The target is a putative transposase from Pseudomonadota.

Target sequence: MREKNDPSDLSRERFEQIRPILEQARKRTKPVTVDMYEVWCAVLYLLRTRCPWRALPSDFPKWRTVHSYFAKWSEVDDEGMSLLERALKKWLSENLSG

Starting antibody Fv: VH: DVQLQESGPSLVKPSQTLSLTCSVTGDSISSGYWSWIRKFPGNRLEYMGFVFDKGTKYYNPSLKSRISITRDTSKNQYYLDLNSVTTEDTATYYCANGGLDYWGQGTLVTVSA VL: DIVLTQSPATLSVTPGNSVSLSCRASQSVTGSLHWYQQKSHESPRLLIKYGFFGESGIPSRFSGSGSGTDFTLSINSVETEDFGMYFCQQEDSNLSTFGGGTKLEIK

In silico complex, binder last:
Amino acid sequence: MREKNDPSDLSRERFEQIRPILEQARKRTKPVTVDMYEVWCAVLYLLRTRCPWRALPSDFPKWRTVHSYFAKWSEVDDEGMSLLERALKKWLSENLSG
Amino acid sequence: DVQLQESGPSLVKPSQTLSLTCSVTGDSISSGYWSWIRKFPGNRLEYMGFVFDKGTKYYNPSLKSRISITRDTSKNQYYLDLNSVTTEDTATYYCANGGLDYWGQGTLVTVSA
Amino acid sequence: DIVLTQSPATLSVTPGNSVSLSCRASQSVTGSLHWYQQKSHESPRLLIKYGFFGESGIPSRFSGSGSGTDFTLSINSVETEDFGMYFCQQEDSNLSTFGGGTKLEIK
């Protein structure tokens, strides 16, 4: 678990807004044993840096775990969009004026 | 901004070693990963390999016995050595950062007797 | 190794029309499929990463879609500056490979 201070607390609250989108991929009854916020943070890091999967910093969840969720979230649906794309759109939205 | 520039010979004879240098400015090569890619005549791209933090390396298996990628962090440069070249190694060689969002301009290396 | 087959090899289009470029993988690509543009005498330029995510500074007319084995780069209302080569790339855990490219040319 990464050290949490004031910015990470706000980011974790923001993650709760997108968590339901990502949880649509869960069709198994097996309990989740990894902190999904930490997986999301790893995904954001990968999207920014394109680091090699095996080079994912060790303070993130194990790279195979992150890769597994990334792959599930990246599957496109009948509308041509993935859960990853939907979640990222909501995450990056700073303007909810509308 | 990150800038990369390839340098080295433009002509190499068969069986010799092709040696190229990538000079990097705007970022330190001591962190992140740093790649070599080549483009053959006919527009085929091949990812050759990278060097990463603490000197960890990855080489394309098709080149593994012939390729070496090294770095000198004090000069902020990294290097490609490709041994035992043939005319089929004629290509434009690019260095690039790990995200492949910054590329050098490319250097054409011709392997010819 | 994962082979990427791009089609068509050449695509002729009148500026203003929209096009789609295909990249098909020989096996599922579950982590990293990226798209590049390369114009004559220039270095490749990253357009789309991870199948859908546009690189900073890339015009919004470029978009990517697809998953598994079938990926598409779409260019809405092609402009004259868009002509050139387009490549897809996968970064599987052991070996990165590129597709053979699609040449986008003026009709």

All structures and binding effects here are computed, not measured, and may be mistaken.

The first mutant is heavy Gly99Ile/light Phe52Tyr, numbered sequentially along each chain. Predicted affinity declines sharply from that of the template, the best design so far, and no reliable binding mode emerges. In the template, the heavy Gly99 backbone hydrogen-bonds to target Arg50, while light Phe52 lies against target Leu84, Glu85 and Leu88. A branched side chain may crowd the first site, or a hydroxyl may suit the second poorly.

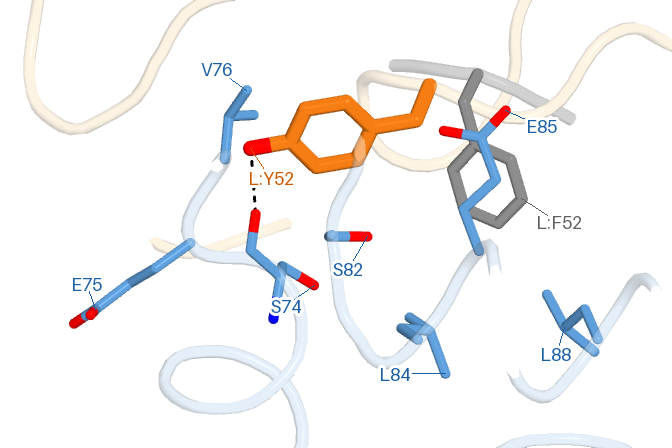
Light Phe52Tyr, with the old side chain gray, the new one orange, and target residues including Leu84, Glu85 and Leu88 blue. Each close-up shows one of several predicted models, with close polar atoms joined by dashes; the discussion ignores those that don't recur across predictions.

For light Ser32Phe/Glu91Tyr, modelled binding strength shrinks drastically, leaving no dependable complex. Light Ser32 normally hydrogen-bonds to target Trp53, and light Glu91 forms a salt bridge with target Arg50. Phenylalanine cannot supply that hydrogen bond, nor tyrosine the charge.

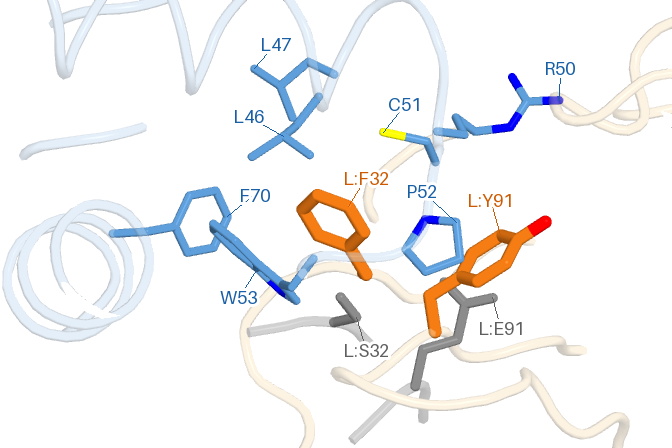
Light Ser32Phe/Glu91Tyr beside target Arg50, Trp53 and Phe70.

Light Tyr50Gln/Phe53Ile is predicted to be strongly destabilizing for binding, and its placement is uncertain. Light Tyr50 ordinarily bonds to the target Leu46 backbone and touches target Leu46, Leu47, Arg50 and Phe70, while light Phe53 covers target Leu88. Smaller side chains probably cover this largely hydrophobic surface less well.

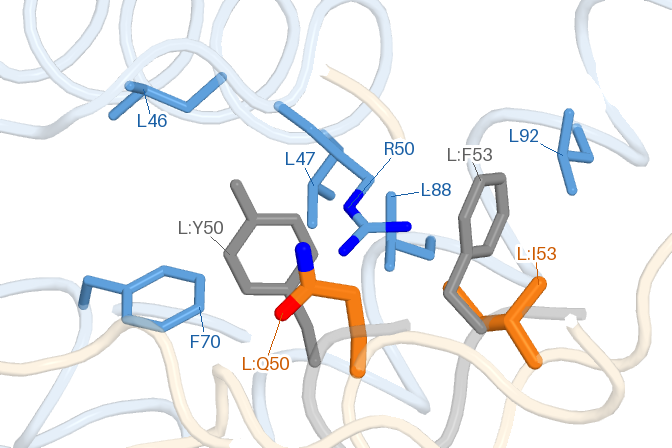
Light Tyr50Gln/Phe53Ile with target Leu46, Leu47, Phe70 and Leu88.

After heavy Gly99Met/light Phe53Leu, computed binding moves downward. The methionine keeps the backbone bond to target Arg50 and adds packing against it and target Thr49, but the leucine only grazes target Leu88. Light Ser32 also loses target Trp53, and light Lys49 loses target Leu47 and Arg50. These losses seem to outweigh the gain.

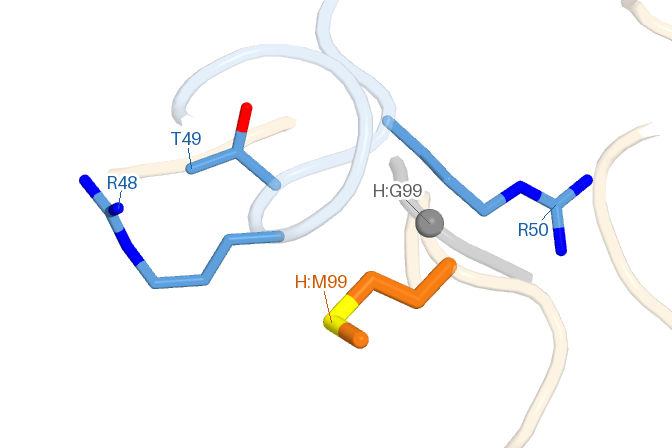
Heavy Gly99Met next to target Arg48, Thr49 and Arg50.

With light Thr30Ile/Ser93Gly, the binder is expected to grip far more loosely, with no clear docking position. Light Thr30 hydrogen-bonds to target His67 and touches target Ala71, whereas light Ser93 merely brushes target Arg54. Isoleucine removes the bonding hydroxyl, and glycine may make its loop too flexible.

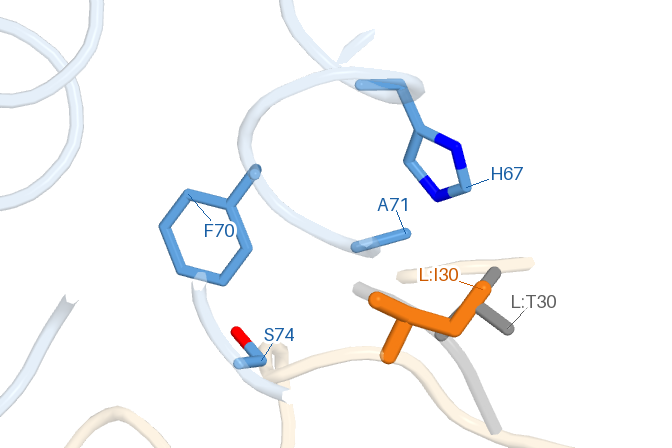
Light Thr30Ile near target His67 and Ala71.

Light Phe53Leu/Gln89Met brings a steep decline in predicted affinity and no trustworthy structure. It removes both the ring resting on target Leu88 and an amide that bonds to target Arg50. Methionine resembles glutamine in size but is a poor hydrogen-bond partner, which may matter beside an arginine.

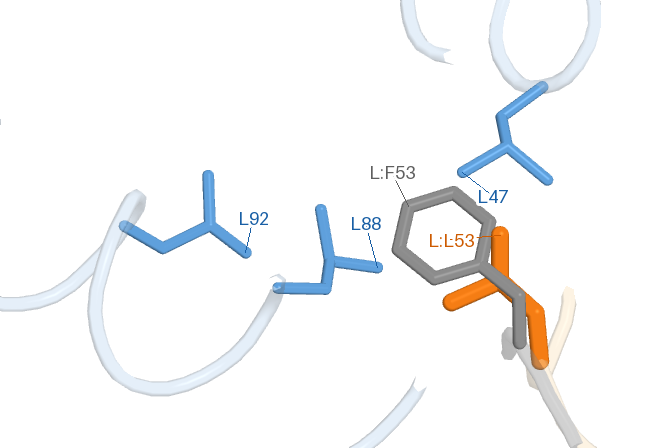
Light Phe53Leu with target Leu47, Leu88 and Leu92.

For light Thr30Lys/Ser32Leu, computed binding strength shrinks. The lysine lies against target His67 and Ala71, and the leucine against target Trp53 and Phe70, but the hydrogen bonds to His67 and Trp53 disappear. So does the bond from light Ser67 to the target Val76 backbone. Packing apparently fails to repay the lost polar contacts.

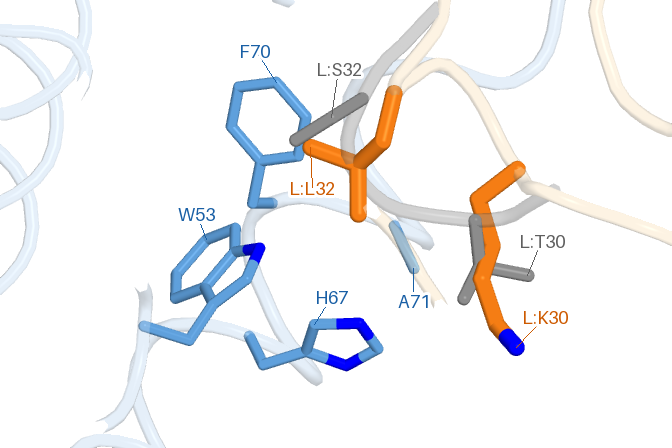
Light Thr30Lys/Ser32Leu among target Trp53, His67, Phe70 and Ala71.

Light Ser32Tyr/Tyr50Asn is modelled as severely destabilizing for binding, and its contacts cannot be assigned. A large ring replaces the small serine bonded to target Trp53, while asparagine is probably too short to reproduce the tyrosine's packing and its bond to target Leu46.

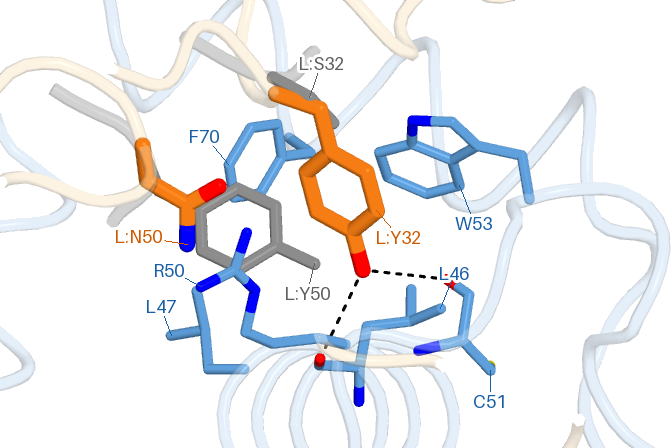
Light Ser32Tyr/Tyr50Asn beside target Leu46, Arg50, Trp53 and Phe70.

After light Gly31Phe/Phe52Tyr, predicted binding moves far downward, without a settled complex. Light Gly31 sits just within reach of target Phe70 and may lack room for a ring. Both mutants placing tyrosine by target Leu84 and Leu88 fare badly, though neither isolates that substitution. The starting design is still the template.

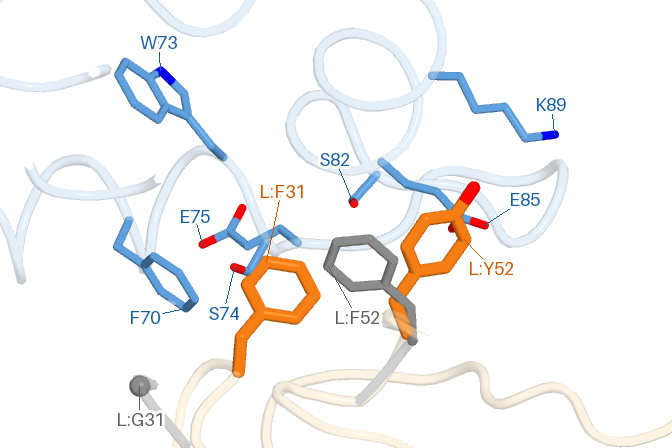
Light Gly31Phe/Phe52Tyr, overlaid on the template's pose, near target Phe70, Ser74 and Glu85.

Once heavy Phe52Gly/light Ser32Asn is made, the binder is expected to grip more tightly. The asparagine preserves the hydrogen bond to target Trp53 and adds packing against it and target Phe70. That combination may compensate for two losses: heavy position 52 leaves target Ala55, and light Ser67 releases target Val76. Both substitutions enter the template.

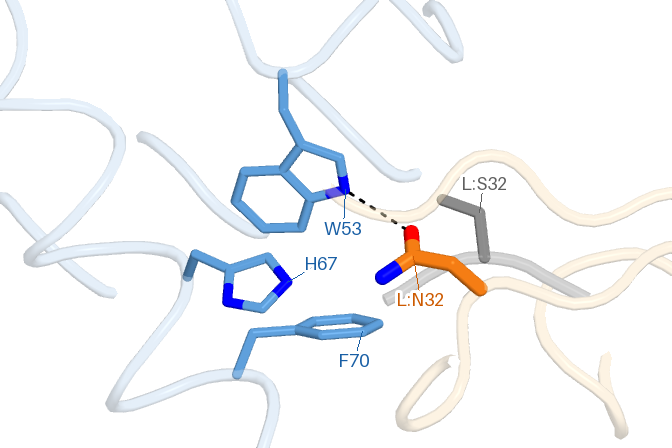
Light Ser32Asn with target Trp53, His67 and Phe70.

Light Asn32Glu/Asp92Thr gives a decline in predicted affinity from this new template. The glutamate retains the asparagine's contacts and bonds to target His67, but the threonine abandons the bond light Asp92 makes to that histidine. Moving the carboxylate next to the target's aromatic rings may carry a desolvation cost.

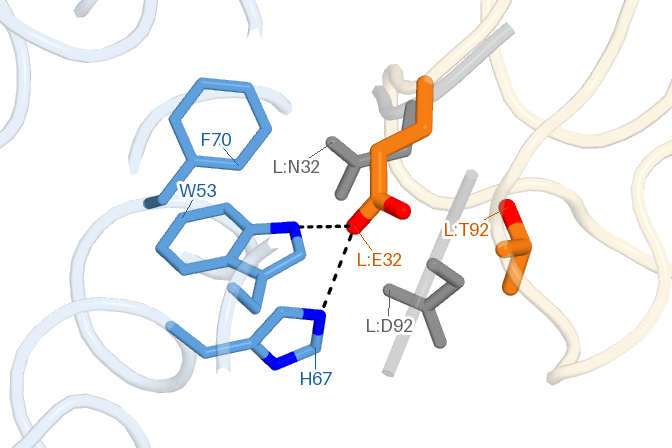
Light Asn32Glu/Asp92Thr near target Trp53, His67 and Phe70.

For light Glu91Phe/Ser93Tyr, modelled binding strength shrinks greatly, and no convincing arrangement remains. Light Ser93 has no lasting target contact in the template, so suspicion falls on removing the salt bridge to target Arg50, although the added bulk could also interfere.

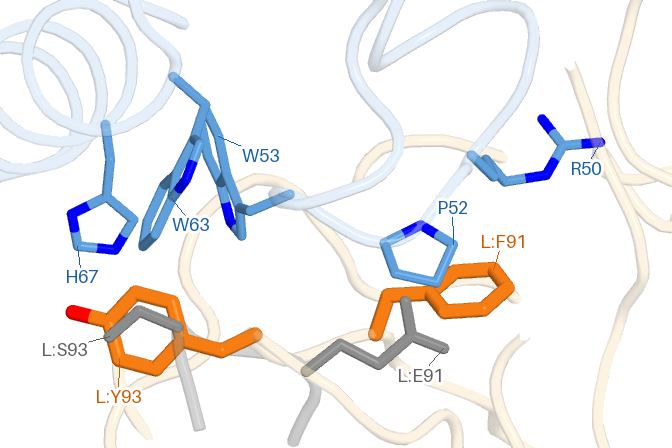
Light Glu91Phe/Ser93Tyr with target Arg50, Trp53 and His67.

Heavy Gly99Arg/light Thr30Val is predicted to destabilize binding heavily, leaving the geometry unresolved. Light Thr30 now only touches target Ala71, which valine could plausibly do too. The likelier problem is a long, positive side chain where the heavy backbone meets target Arg50, itself positive.

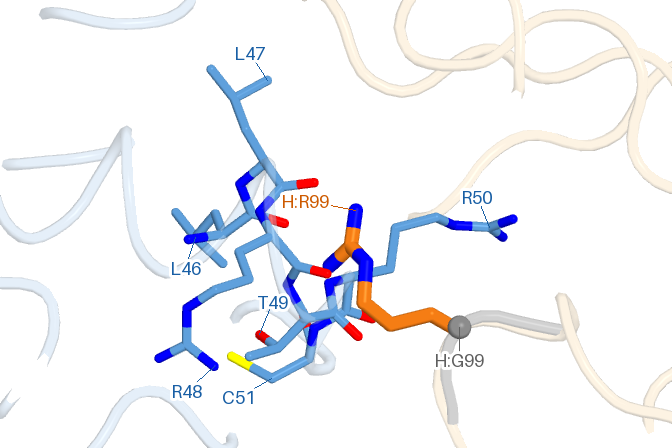
Heavy Gly99Arg, overlaid on the template's pose, beside target Arg48, Thr49 and Arg50.

After heavy Tyr33Phe/light Asp92Glu, computed binding moves upward. The phenylalanine keeps contact with target Cys51 and Pro52 and also reaches target Ala55. The glutamate, one methylene longer than aspartate, keeps the bond to target His67 and now rests against it as well. Light Ser67 regains its bond to target Val76. Either substitution may be responsible, and both are carried forward.

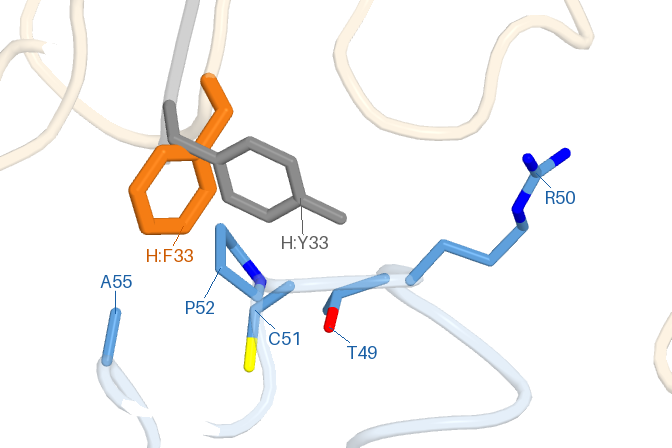
Heavy Tyr33Phe by target Cys51, Pro52 and Ala55.

With heavy Gly98Tyr/light Asn94Glu, the binder is expected to hold the target more firmly. Where glycine scarcely reaches target Thr49 and Arg50, tyrosine lies across target Arg50, Cys51 and Pro52. Light position 94 meanwhile gives up its hydrogen bond and most of its contact with target Arg54, so the new ring seems the likelier benefit. This mutant becomes the template.

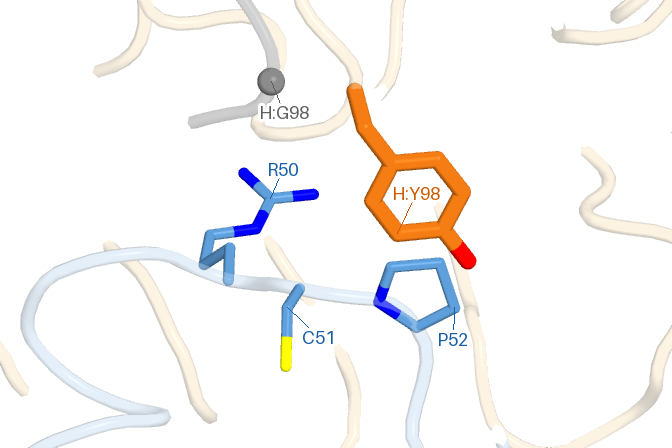
Heavy Gly98Tyr with target Arg50, Cys51 and Pro52.

Heavy Tyr98Trp/light Thr30Asp produces a large decline in predicted affinity. Tryptophan still covers target Cys51 and Pro52 but trades packing on target Arg50 for a bond to its backbone. Aspartate still touches target Ala71. Elsewhere, light Asn32 loses its packing against target Trp53, and light Ser67 its bond to target Val76, suggesting that the extra bulk or charge shifts the fit.

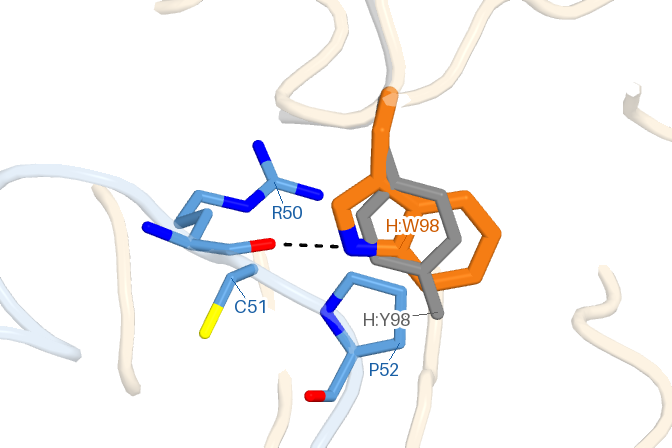
Heavy Tyr98Trp beside target Arg50, Cys51 and Pro52.

For heavy Phe33Tyr/light Gly31Asn, computed binding strength shrinks sharply. The restored tyrosine keeps contact with target Pro52 and Ala55, and the asparagine meets target Phe70 and Ser74 more fully than glycine does. Light Phe53 loses its packing against target Leu88, but the contacts do not readily explain so large a drop.

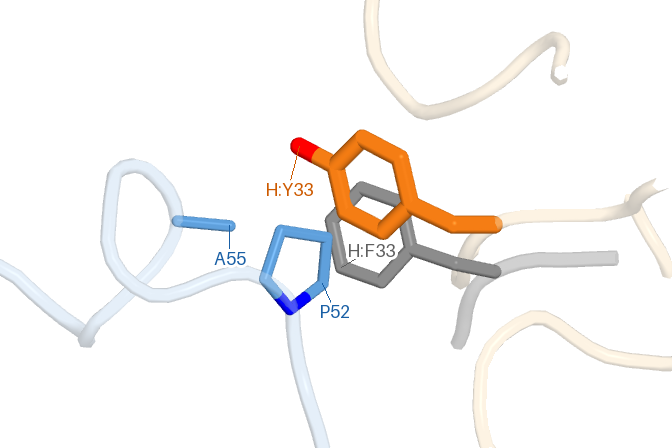
Heavy Phe33Tyr near target Pro52 and Ala55.

The best design combines heavy Tyr33Phe/Phe52Gly/Gly98Tyr with light Ser32Asn/Asp92Glu/Asn94Glu. Its interface is confidently modelled, and it is predicted to bind far better than the start.

Final sequence: VH: DVQLQESGPSLVKPSQTLSLTCSVTGDSISSGFWSWIRKFPGNRLEYMGFVGDKGTKYYNPSLKSRISITRDTSKNQYYLDLNSVTTEDTATYYCANYGLDYWGQGTLVTVSA VL: DIVLTQSPATLSVTPGNSVSLSCRASQSVTGNLHWYQQKSHESPRLLIKYGFFGESGIPSRFSGSGSGTDFTLSINSVETEDFGMYFCQQEESELSTFGGGTKLEIK

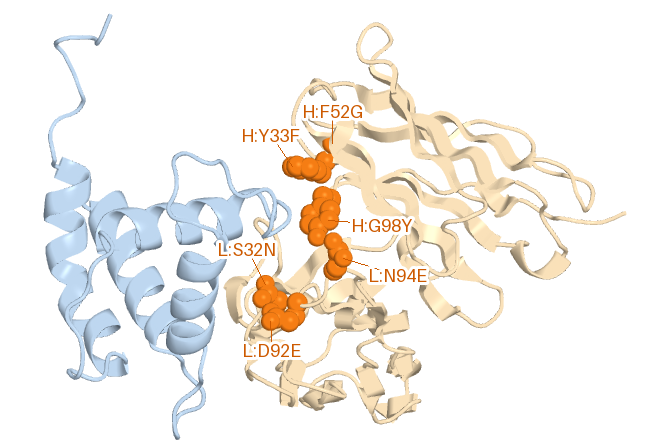
The final complex, with the target pale blue, the binder pale orange and side chains that differ from the start as orange spheres.

The predictions favor a binder built around target Arg50. Light Glu91 supplies the countercharge, while light His34, Tyr36 and Gln89 and the heavy Gly99 backbone supply hydrogen bonds. Aromatic rings cover the nonpolar surfaces: heavy Phe33, Phe50 and Tyr98 around target Pro52, light Tyr50 on target Leu46, Leu47 and Phe70, and light Phe52 and Phe53 on target Leu88. Target Trp53 is best served by a compact, neutral amide at light 32, and target His67 by glutamate at light 92.

They disfavor replacing light Glu91 with a ring, shrinking light Tyr50 or Phe53, adding a hydroxyl to light Phe52, enlarging heavy Gly99, heavy Tyr98 or light Gly31, and exchanging light Thr30. Because every mutant carries two substitutions, each of these single-position preferences remains an inference.